The surface this binder covered had two neighbouring parts: an exposed strand that offered backbone hydrogen bonds, and a largely hydrophobic patch formed by a helix and a nearby loop. The target was a proteophosphoglycan from Rhodospirillaceae, possibly just one domain of it, and the binder was a nanobody. All structures and binding effects here were predicted by a model, and none should be taken as an experimental result.

The target sequence: MAGSYKKTKSSDMQLTEPSKQVERIADLESRIPIKDFEMRIAKDGVWYHQGKPIKRLPLVKLFASVLRKEEDESYWLVTPVEKGTIEVEDAPFLAVEVQRVISNENKPFNTDFSFRTNLDEVVTCGLEHPLRVDVDPETEEPNPYIVVRDGLEAKITRSVFYELIDAANERIIDGKRFLGIWSKGIFFQLGQIDTD

The starting nanobody: QVQLVESGGALVQPGGSLRLSCAASGFTNDAYMMSWYRQAPGKEREWVAAILSIQNFTSYEDSVKGRFTISRDDARNTVYLQMNSLKPEDTAVYYCARYDFLPRVIELYWGQGTQVTVSS

The predicted pose of the binder on its target:
């Protein structure tokens, strides 16, 4: 018996419960037809189909559950029957809330920062969900992101970023001063402080 | 405890119409896709049509576009396949399938099938 065994068996199985199979999204077969979904995720986190916003949150959450980022930085929707790229203007998610959570560990930096996305996913900043800040070389504007899952990032909104700045600590690294947050015992830089 | 029950398969003449039904019960996940598949004698099971749970986002295999329509009745937990302009090539056992979308996995459930025969 080569390969997977997917077909419904004989008539004896007609008297039983419906058959069940479990598949990971990453394991879907390569022969799935390519479709143009005509979809875009805007900078403000709104999903569009054929130029019209998708207003129903449960539908957006369903599409997000099949969203995948490839190594070439392209974004795909991958369903059991169709796959195709979609346009993502900045990041596929927004981090719209942050909470400081204090651990029971007796350490000076026992704080964890948890973020909630516009699709109600919650992640705690750490090795599994790292935070990064890109600085635009032309405008010098900070662009903060946090990893949600599988390389998919949330853009941290300006208001949430200011909450991080208000809760941040200074640290000197290699003679330079940085502002950052401690989460899961790791220091995540938010920006460099000029002392001159 | 979960069930998918197809009905509506019949013998019909070429050019005729049938509507298949798939009644679902016992499912609790709101993020799902319903599909119809078919299997002709001696062939592999092939996808026919799909519809998402929350919106009328539909997809069709190329050979049935314009002839078949998938639809959903949420009050009855039932999905339909309206088949028009039937051809002998449409003869198959038609299976209802349900995909429940969970984080990182998809659970796939099959019904028992209903026979459609297109013959003069």
């Amino acid at each position: 018996m080569a390969g997977s065994y997917k077909k419904t068996k004989s008539s004896d199985m007609q008297l039983t419960e419906p058959s069940k199979q479990v598949e990971r999204i990453a394991d879907l077969e390569s022969r799935i037809p390519i479709k143009d979904f005509e979809m875009r995720i805007a900078k403000d986190g709104v999903w569009y189909h054929q130029g019209k916003p998708i207003k129903r949150l449960p539908l957006v959450k369903l599409f997000a559950s099949v969203l995948r980022k490839e190594e070439d930085e392209s974004y795909w929707l991958v369903t059991p029957v169709e796959k195709g790229t979609i346009e993502v203007e900045d990041a596929p998610f927004l981090a719209v809330e942050v909470q400081r959570v204090i651990s029971n560990e007796n350490k000076p930096f026992n704080t964890d920062f948890s973020f909630r996305t516009n699709l109600d996913e919650v992640v705690t900043c750490g090795l599994e969900h790292p935070l990064r800040v890109d600085v635009d070389p032309e405008t010098e504007e900070p662009n903060p992101y946090i990893v949600v899952r599988d390389g998919l990032e949330a853009k941290i909104t300006r208001s949430v970023f200011y909450e991080l700045i208000d809760a941040a600590n200074e640290r000197i690294i290699d003679g330079k001063r940085f502002l950052g947050i401690w989460s899961k015992g790791i220091f995540f830089q938010l920006g460099q402080i000029d002392t001159d | 405890q979960v069930q998918l029950v197809e009905s509506g398969g019949a013998l019909v003449q070429p050019g005729g119409s049938l509507r298949l039904s798939c009644a679902a019960s016992g499912f609790t996940n709101d993020a799902y896709m319903m599909s119809w598949y078919r299997q002709a004698p001696g062939k592999e099971r092939e996808w026919v049509a799909a519809i998402l749970s929350i919106q009328n986002f539909t997809s069709y295999e190329d050979s049935v576009k314009g002839r078949f329509t998938i639809s959903r009745d949420d009050a009855r937990n039932t999905v339909y396949l309206q088949m028009n302009s039937l051809k002998p090539e449409d003869t198959a056992v038609y299976y209802c399938a349900r995909y429940d979308f969970l984080p990182r996995v998809i659970e796939l459930y099959w019904g028992q099938g209903t026979q459609v025969t297109v013959s003069s």

Residues were numbered sequentially along each chain, without an antibody numbering scheme. At the start, the binder's CDR3 loop paired with the backbone of target Gln21, Glu23 and Ile25. CDR2 covered target Leu59, Leu62 and Phe63 on the helix, while CDR1 reached target Pro80 and Val81 in the loop. Each variant put one substitution into the best nanobody so far, the reference, and was compared with it.

## Phe57 to Trp

Changing Phe57 to Trp in CDR2 was predicted to be strongly beneficial. The phenylalanine had rested against target His49, Leu59 and Phe63; the tryptophan kept His49 and Phe63 and exchanged Leu59 for Met39. Binder Phe101 also picked up target Val66. The broader indole probably filled this hydrophobic site more completely, and the variant became the reference.

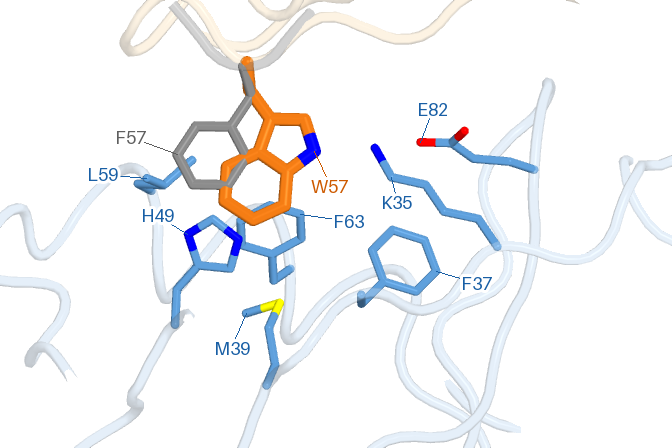
Phe57 to Trp, with the old side chain gray, the new one orange, and target residues, including Met39, His49 and Phe63, blue. Throughout, dashed lines are the polar contacts of just the one model drawn; a bond that most other predictions lack is treated as absent in the text.

## Phe101 to Leu

With Phe101 to Leu in CDR3, predicted affinity decreased. The ring had spanned target Leu62, Val66 and Pro80, whereas leucine no longer reached Pro80. Bridging helix and loop apparently mattered, and gains elsewhere, including a salt bridge from binder Arg104 to target Asp150, did not compensate. Phe101 stayed.

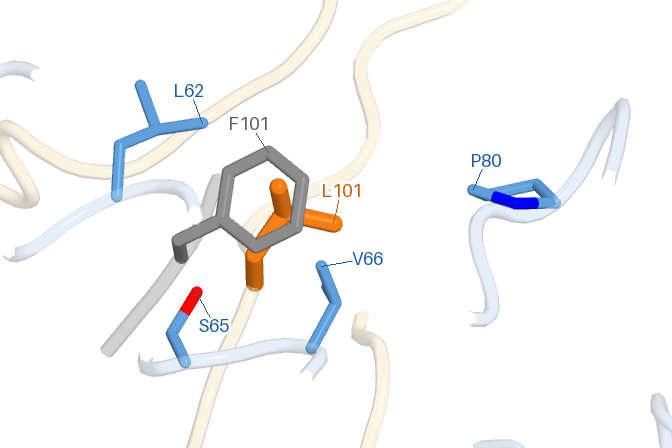
Phe101 to Leu beside target Leu62, Val66 and Pro80.

## Ile54 to Val

Back in CDR2, Ile54 to Val was predicted to be neutral. Valine, one carbon smaller, still met target Pro58 and Leu59 but let go of Arg56, and binder Trp57 lost touch with target Met39. Those losses seemed to cost little. The reference kept Ile54.

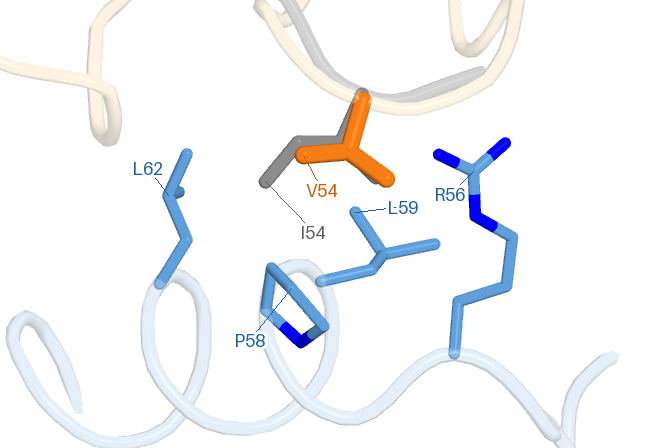
Ile54 to Val with target Arg56, Pro58 and Leu59.

## Leu108 to Ser

Predicted affinity increased with Leu108 to Ser in CDR3. Both residues hydrogen-bonded to target Gln21, backbone to backbone, but only leucine also leaned against it. Meanwhile, binder Arg104 gained a salt bridge to target Asp150 and came up against the like-charged Arg149. A smaller side chain may have let CDR3 settle more comfortably along the strand. Ser108 was carried forward.

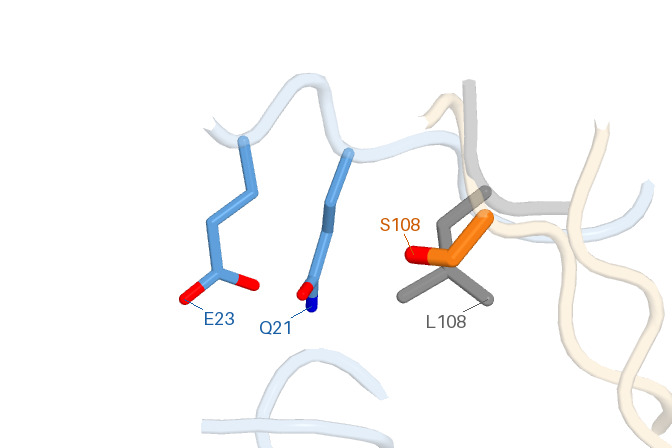
Leu108 to Ser next to target Gln21 and Glu23.

## Ser108 to Gly

At the same position, Ser108 to Gly left predicted affinity about the same. The backbone bond to target Gln21 survived, suggesting that the serine hydroxyl was dispensable. Binder Arg104 moved off target Arg149, so that contact was unlikely to explain the previous gain. Serine remained in the reference.

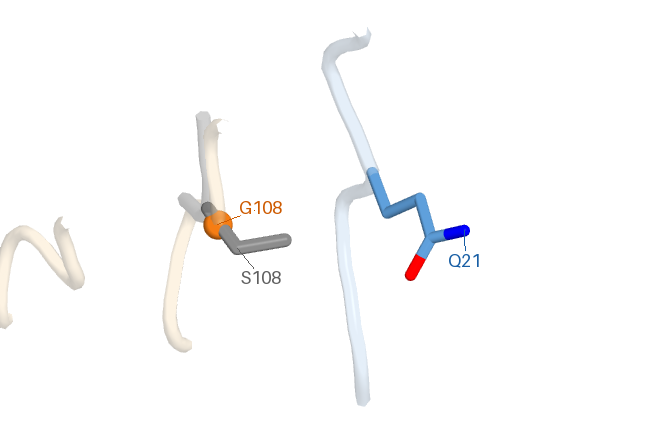
Ser108 to Gly opposite target Gln21.

## Tyr99 to Gln

The CDR3 substitution Tyr99 to Gln was predicted to be neutral. Glutamine lay against target Pro80 as tyrosine had, and the contacts that shifted elsewhere made no evident net difference. An aromatic ring seemed unnecessary here, but with nothing gained, Tyr99 was retained.

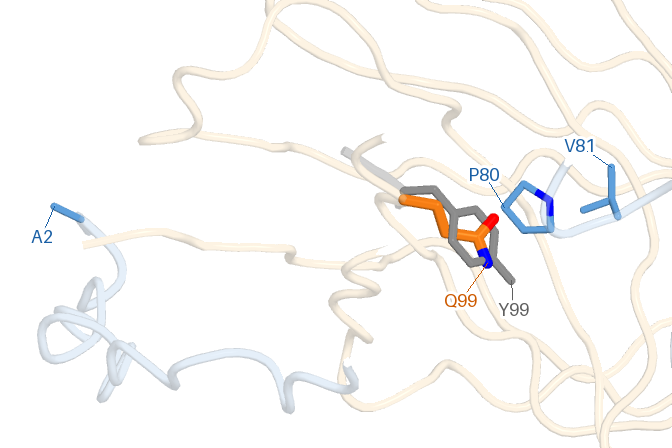
Tyr99 to Gln near target Pro80 and Val81.

## Ser35 to Leu

In CDR1, Ser35 to Leu was predicted to be deleterious. Serine had only grazed target Val81. Leucine made fuller contact, but binder Met33 and Ala50 lost their hold on that valine, and binder Trp47 left target Pro33. The added bulk probably crowded out its neighbours, so one new contact came at the expense of others. The variant was set aside.

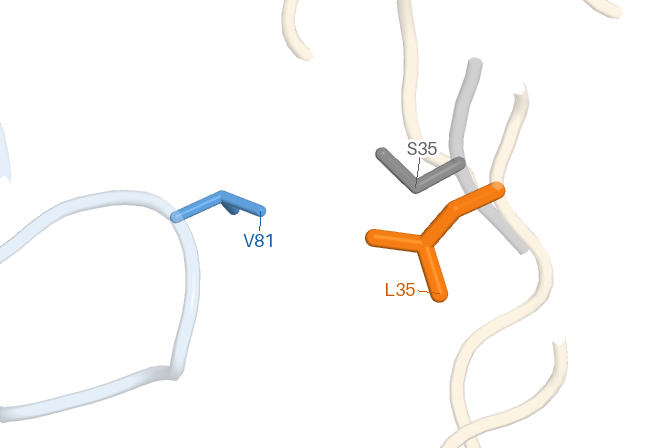
Ser35 to Leu facing target Val81.

## Ala31 to Thr

Also in CDR1, Ala31 to Thr increased predicted affinity. Alanine had scarcely reached target Leu62, while threonine sat against it. The slightly larger side chain plausibly closed a gap, its methyl group suiting the nonpolar leucine. Thr31 joined the reference.

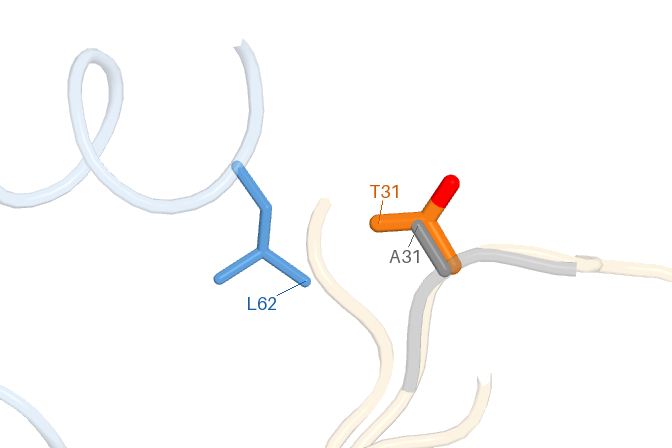
Ala31 to Thr alongside target Leu62.

## Ser35 to Asp

Predicted affinity decreased sharply with Ser35 to Asp. Serine had sat just within reach of target Val81, but the variant could not be placed reliably on the target, leaving no new contacts to interpret. One possible cause was the cost of burying a charge beside a hydrophobic residue. Ser35 stayed.

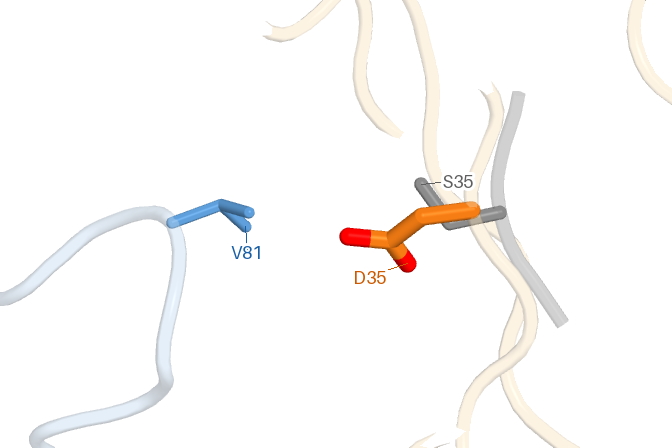
Ser35 to Asp near target Val81.

## Ser35 to Arg

The opposite charge, Ser35 to Arg, was predicted to be strongly deleterious. Again, no trustworthy binding arrangement emerged. Taken with leucine and aspartate, this suggested that the space beside target Val81 suited a small, uncharged residue. The reference was unchanged.

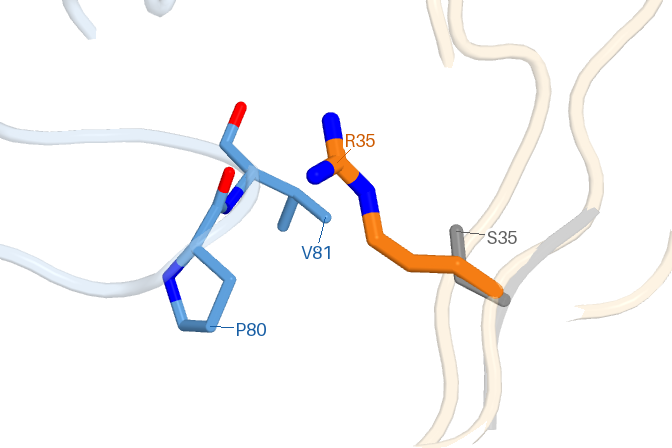
Ser35 to Arg, laid onto the earlier design's pose, with target Pro80 and Val81.

## Tyr109 to Asp

Tyr109 to Asp, in CDR3, brought a large decrease in predicted affinity. Tyrosine had lain across target Pro18 and Lys20; aspartate found no lasting partner, despite the lysine's opposite charge. The binder shifted, and its Arg104 lost both the backbone bond to target Ile25 and the salt bridge to Asp150. A new salt bridge from binder Asp62 to target Lys35 did not make up for this. The ring probably anchored CDR3, and it was kept.

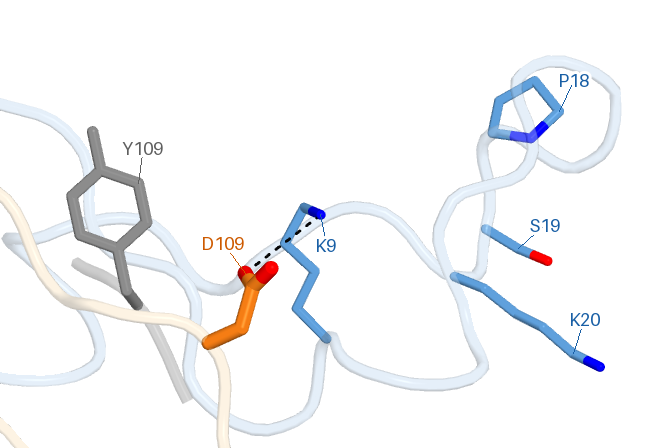
Tyr109 to Asp beside target Pro18, Ser19 and Lys20.

## Ile54 to Leu

Swapping isomers in CDR2, Ile54 to Leu, was predicted to be deleterious. In this reference, isoleucine touched target Pro58, Leu59 and Leu62. Leucine gave up Leu62 for packing and a backbone hydrogen bond with target Arg56. Since valine had been tolerated, branching close to the backbone may have been what suited this site. Ile54 remained.

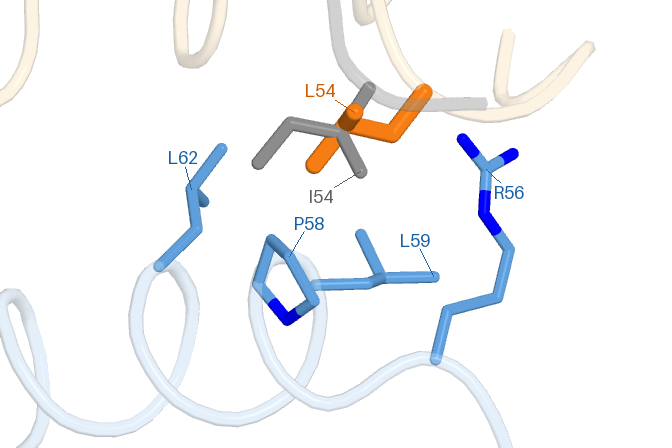
Ile54 to Leu among target Arg56, Pro58, Leu59 and Leu62.

## Ser59 to Tyr

With Ser59 to Tyr in CDR2, predicted affinity decreased greatly. Serine had hydrogen-bonded to target Lys35 and Glu82, whereas tyrosine merely rested on Glu82. Binder Thr31 and Trp57 also lost their respective contacts with target Leu62 and Met39, although binder Asp62 paired with Lys35. The ring likely carried its hydroxyl too far out to replace serine's, and the substitution was dropped.

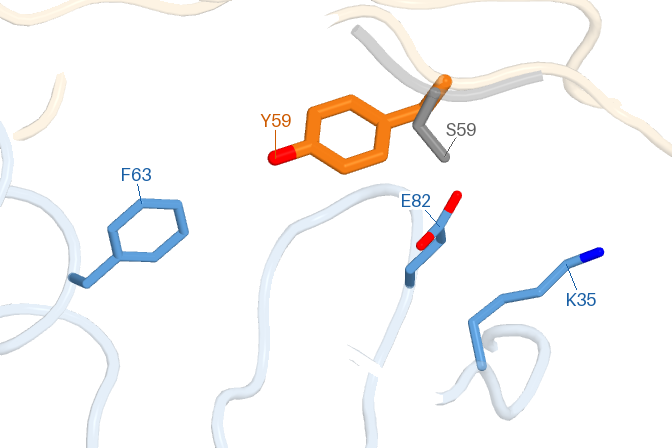
Ser59 to Tyr with target Lys35, Phe63 and Glu82.

## Ser108 to Ala

Ser108 to Ala, in CDR3, made no appreciable difference to predicted affinity. The backbone bond to target Gln21 persisted. Serine, glycine and alanine thus performed alike, which pointed to removal of leucine's bulk as the source of the earlier gain. The reference kept serine.

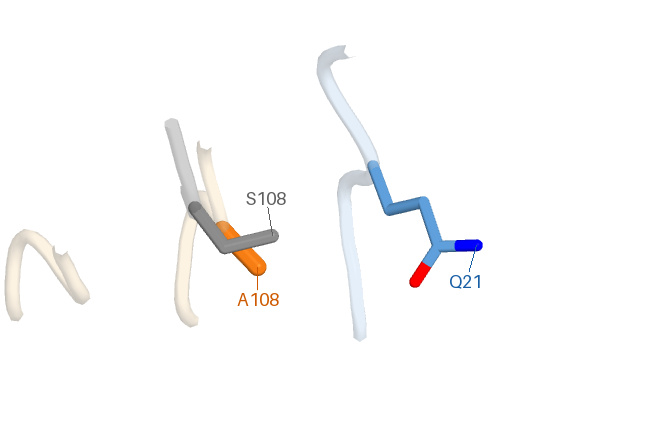
Ser108 to Ala next to target Gln21.

## Glu107 to Trp

One position along, Glu107 to Trp was predicted to be neutral. Glutamate had contacted target Val22 and formed a salt bridge with Lys20, while tryptophan held no consistent contact. The binder shifted, and its Arg104, Val105 and Ile106 lost interactions with target Ile25, Arg24 and Leu28, respectively. The contacts did not explain why so much loss was tolerated. Glu107 stayed.

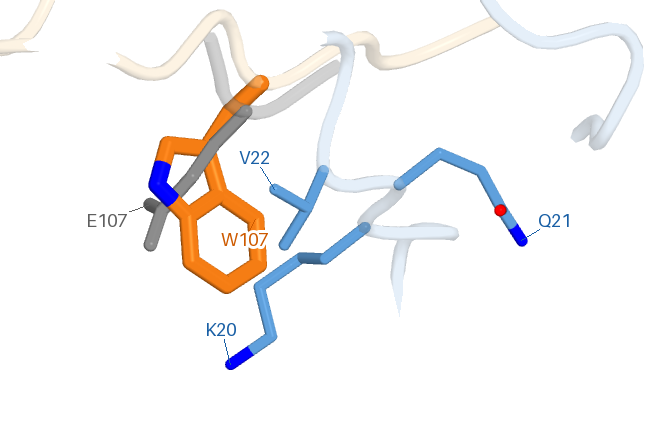
Glu107 to Trp near target Lys20, Gln21 and Val22.

## Leu52 to Tyr

Predicted affinity decreased with Leu52 to Tyr in CDR2. Either side chain met target Leu62 and Phe63, but with tyrosine, binder Ile54 lost target Leu62 and binder Arg104 lost target Arg149. New polar contacts from binder Tyr60 and Asp62 to target Lys35 were not enough. The larger, more polar ring may have disturbed the fit over the helix, and Leu52 was retained.

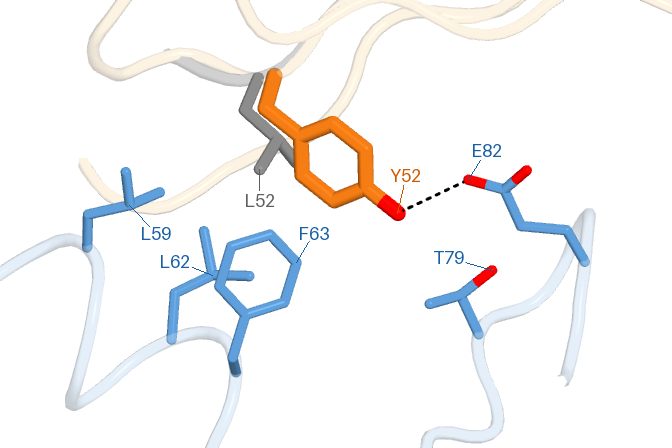
Leu52 to Tyr beside target Leu59, Leu62 and Phe63.

## The resulting design

The best design overall combined Phe57 to Trp, Leu108 to Ser and Ala31 to Thr. Its predicted affinity was far higher than that of the start, and its interface was modelled with moderate confidence.

Its sequence: QVQLVESGGALVQPGGSLRLSCAASGFTNDTYMMSWYRQAPGKEREWVAAILSIQNWTSYEDSVKGRFTISRDDARNTVYLQMNSLKPEDTAVYYCARYDFLPRVIESYWGQGTQVTVSS

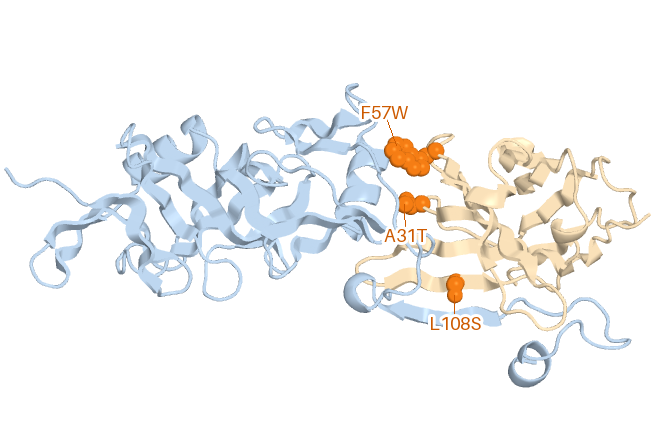
The whole final complex, with the target pale blue, the binder pale orange, and the side chains that differ from the start as orange spheres.

So what did this target want from a binder? Over the helix and loop, the predictions favored well-fitted hydrophobic side chains: binder Trp57 by target Met39 and Phe63, binder Phe101 reaching from target Leu62 to Pro80, leucine at 52, and isoleucine or valine at 54. Binder Thr31 added cover on target Leu62, and binder Ser59 supplied a short hydroxyl-bearing side chain for target Lys35 and Glu82.

Along the strand, they favored backbone pairing by CDR3, with a small residue at binder position 108 and the Tyr109 ring against target Pro18 and Lys20. Binder positions 99 and 107 each tolerated the one substitution tried.

The changes to avoid in the binder, according to the predictions, were bulk or charge at 35, tyrosine at 52 or 59, leucine at 54, 101 or 108, and aspartate in place of the ring at 109.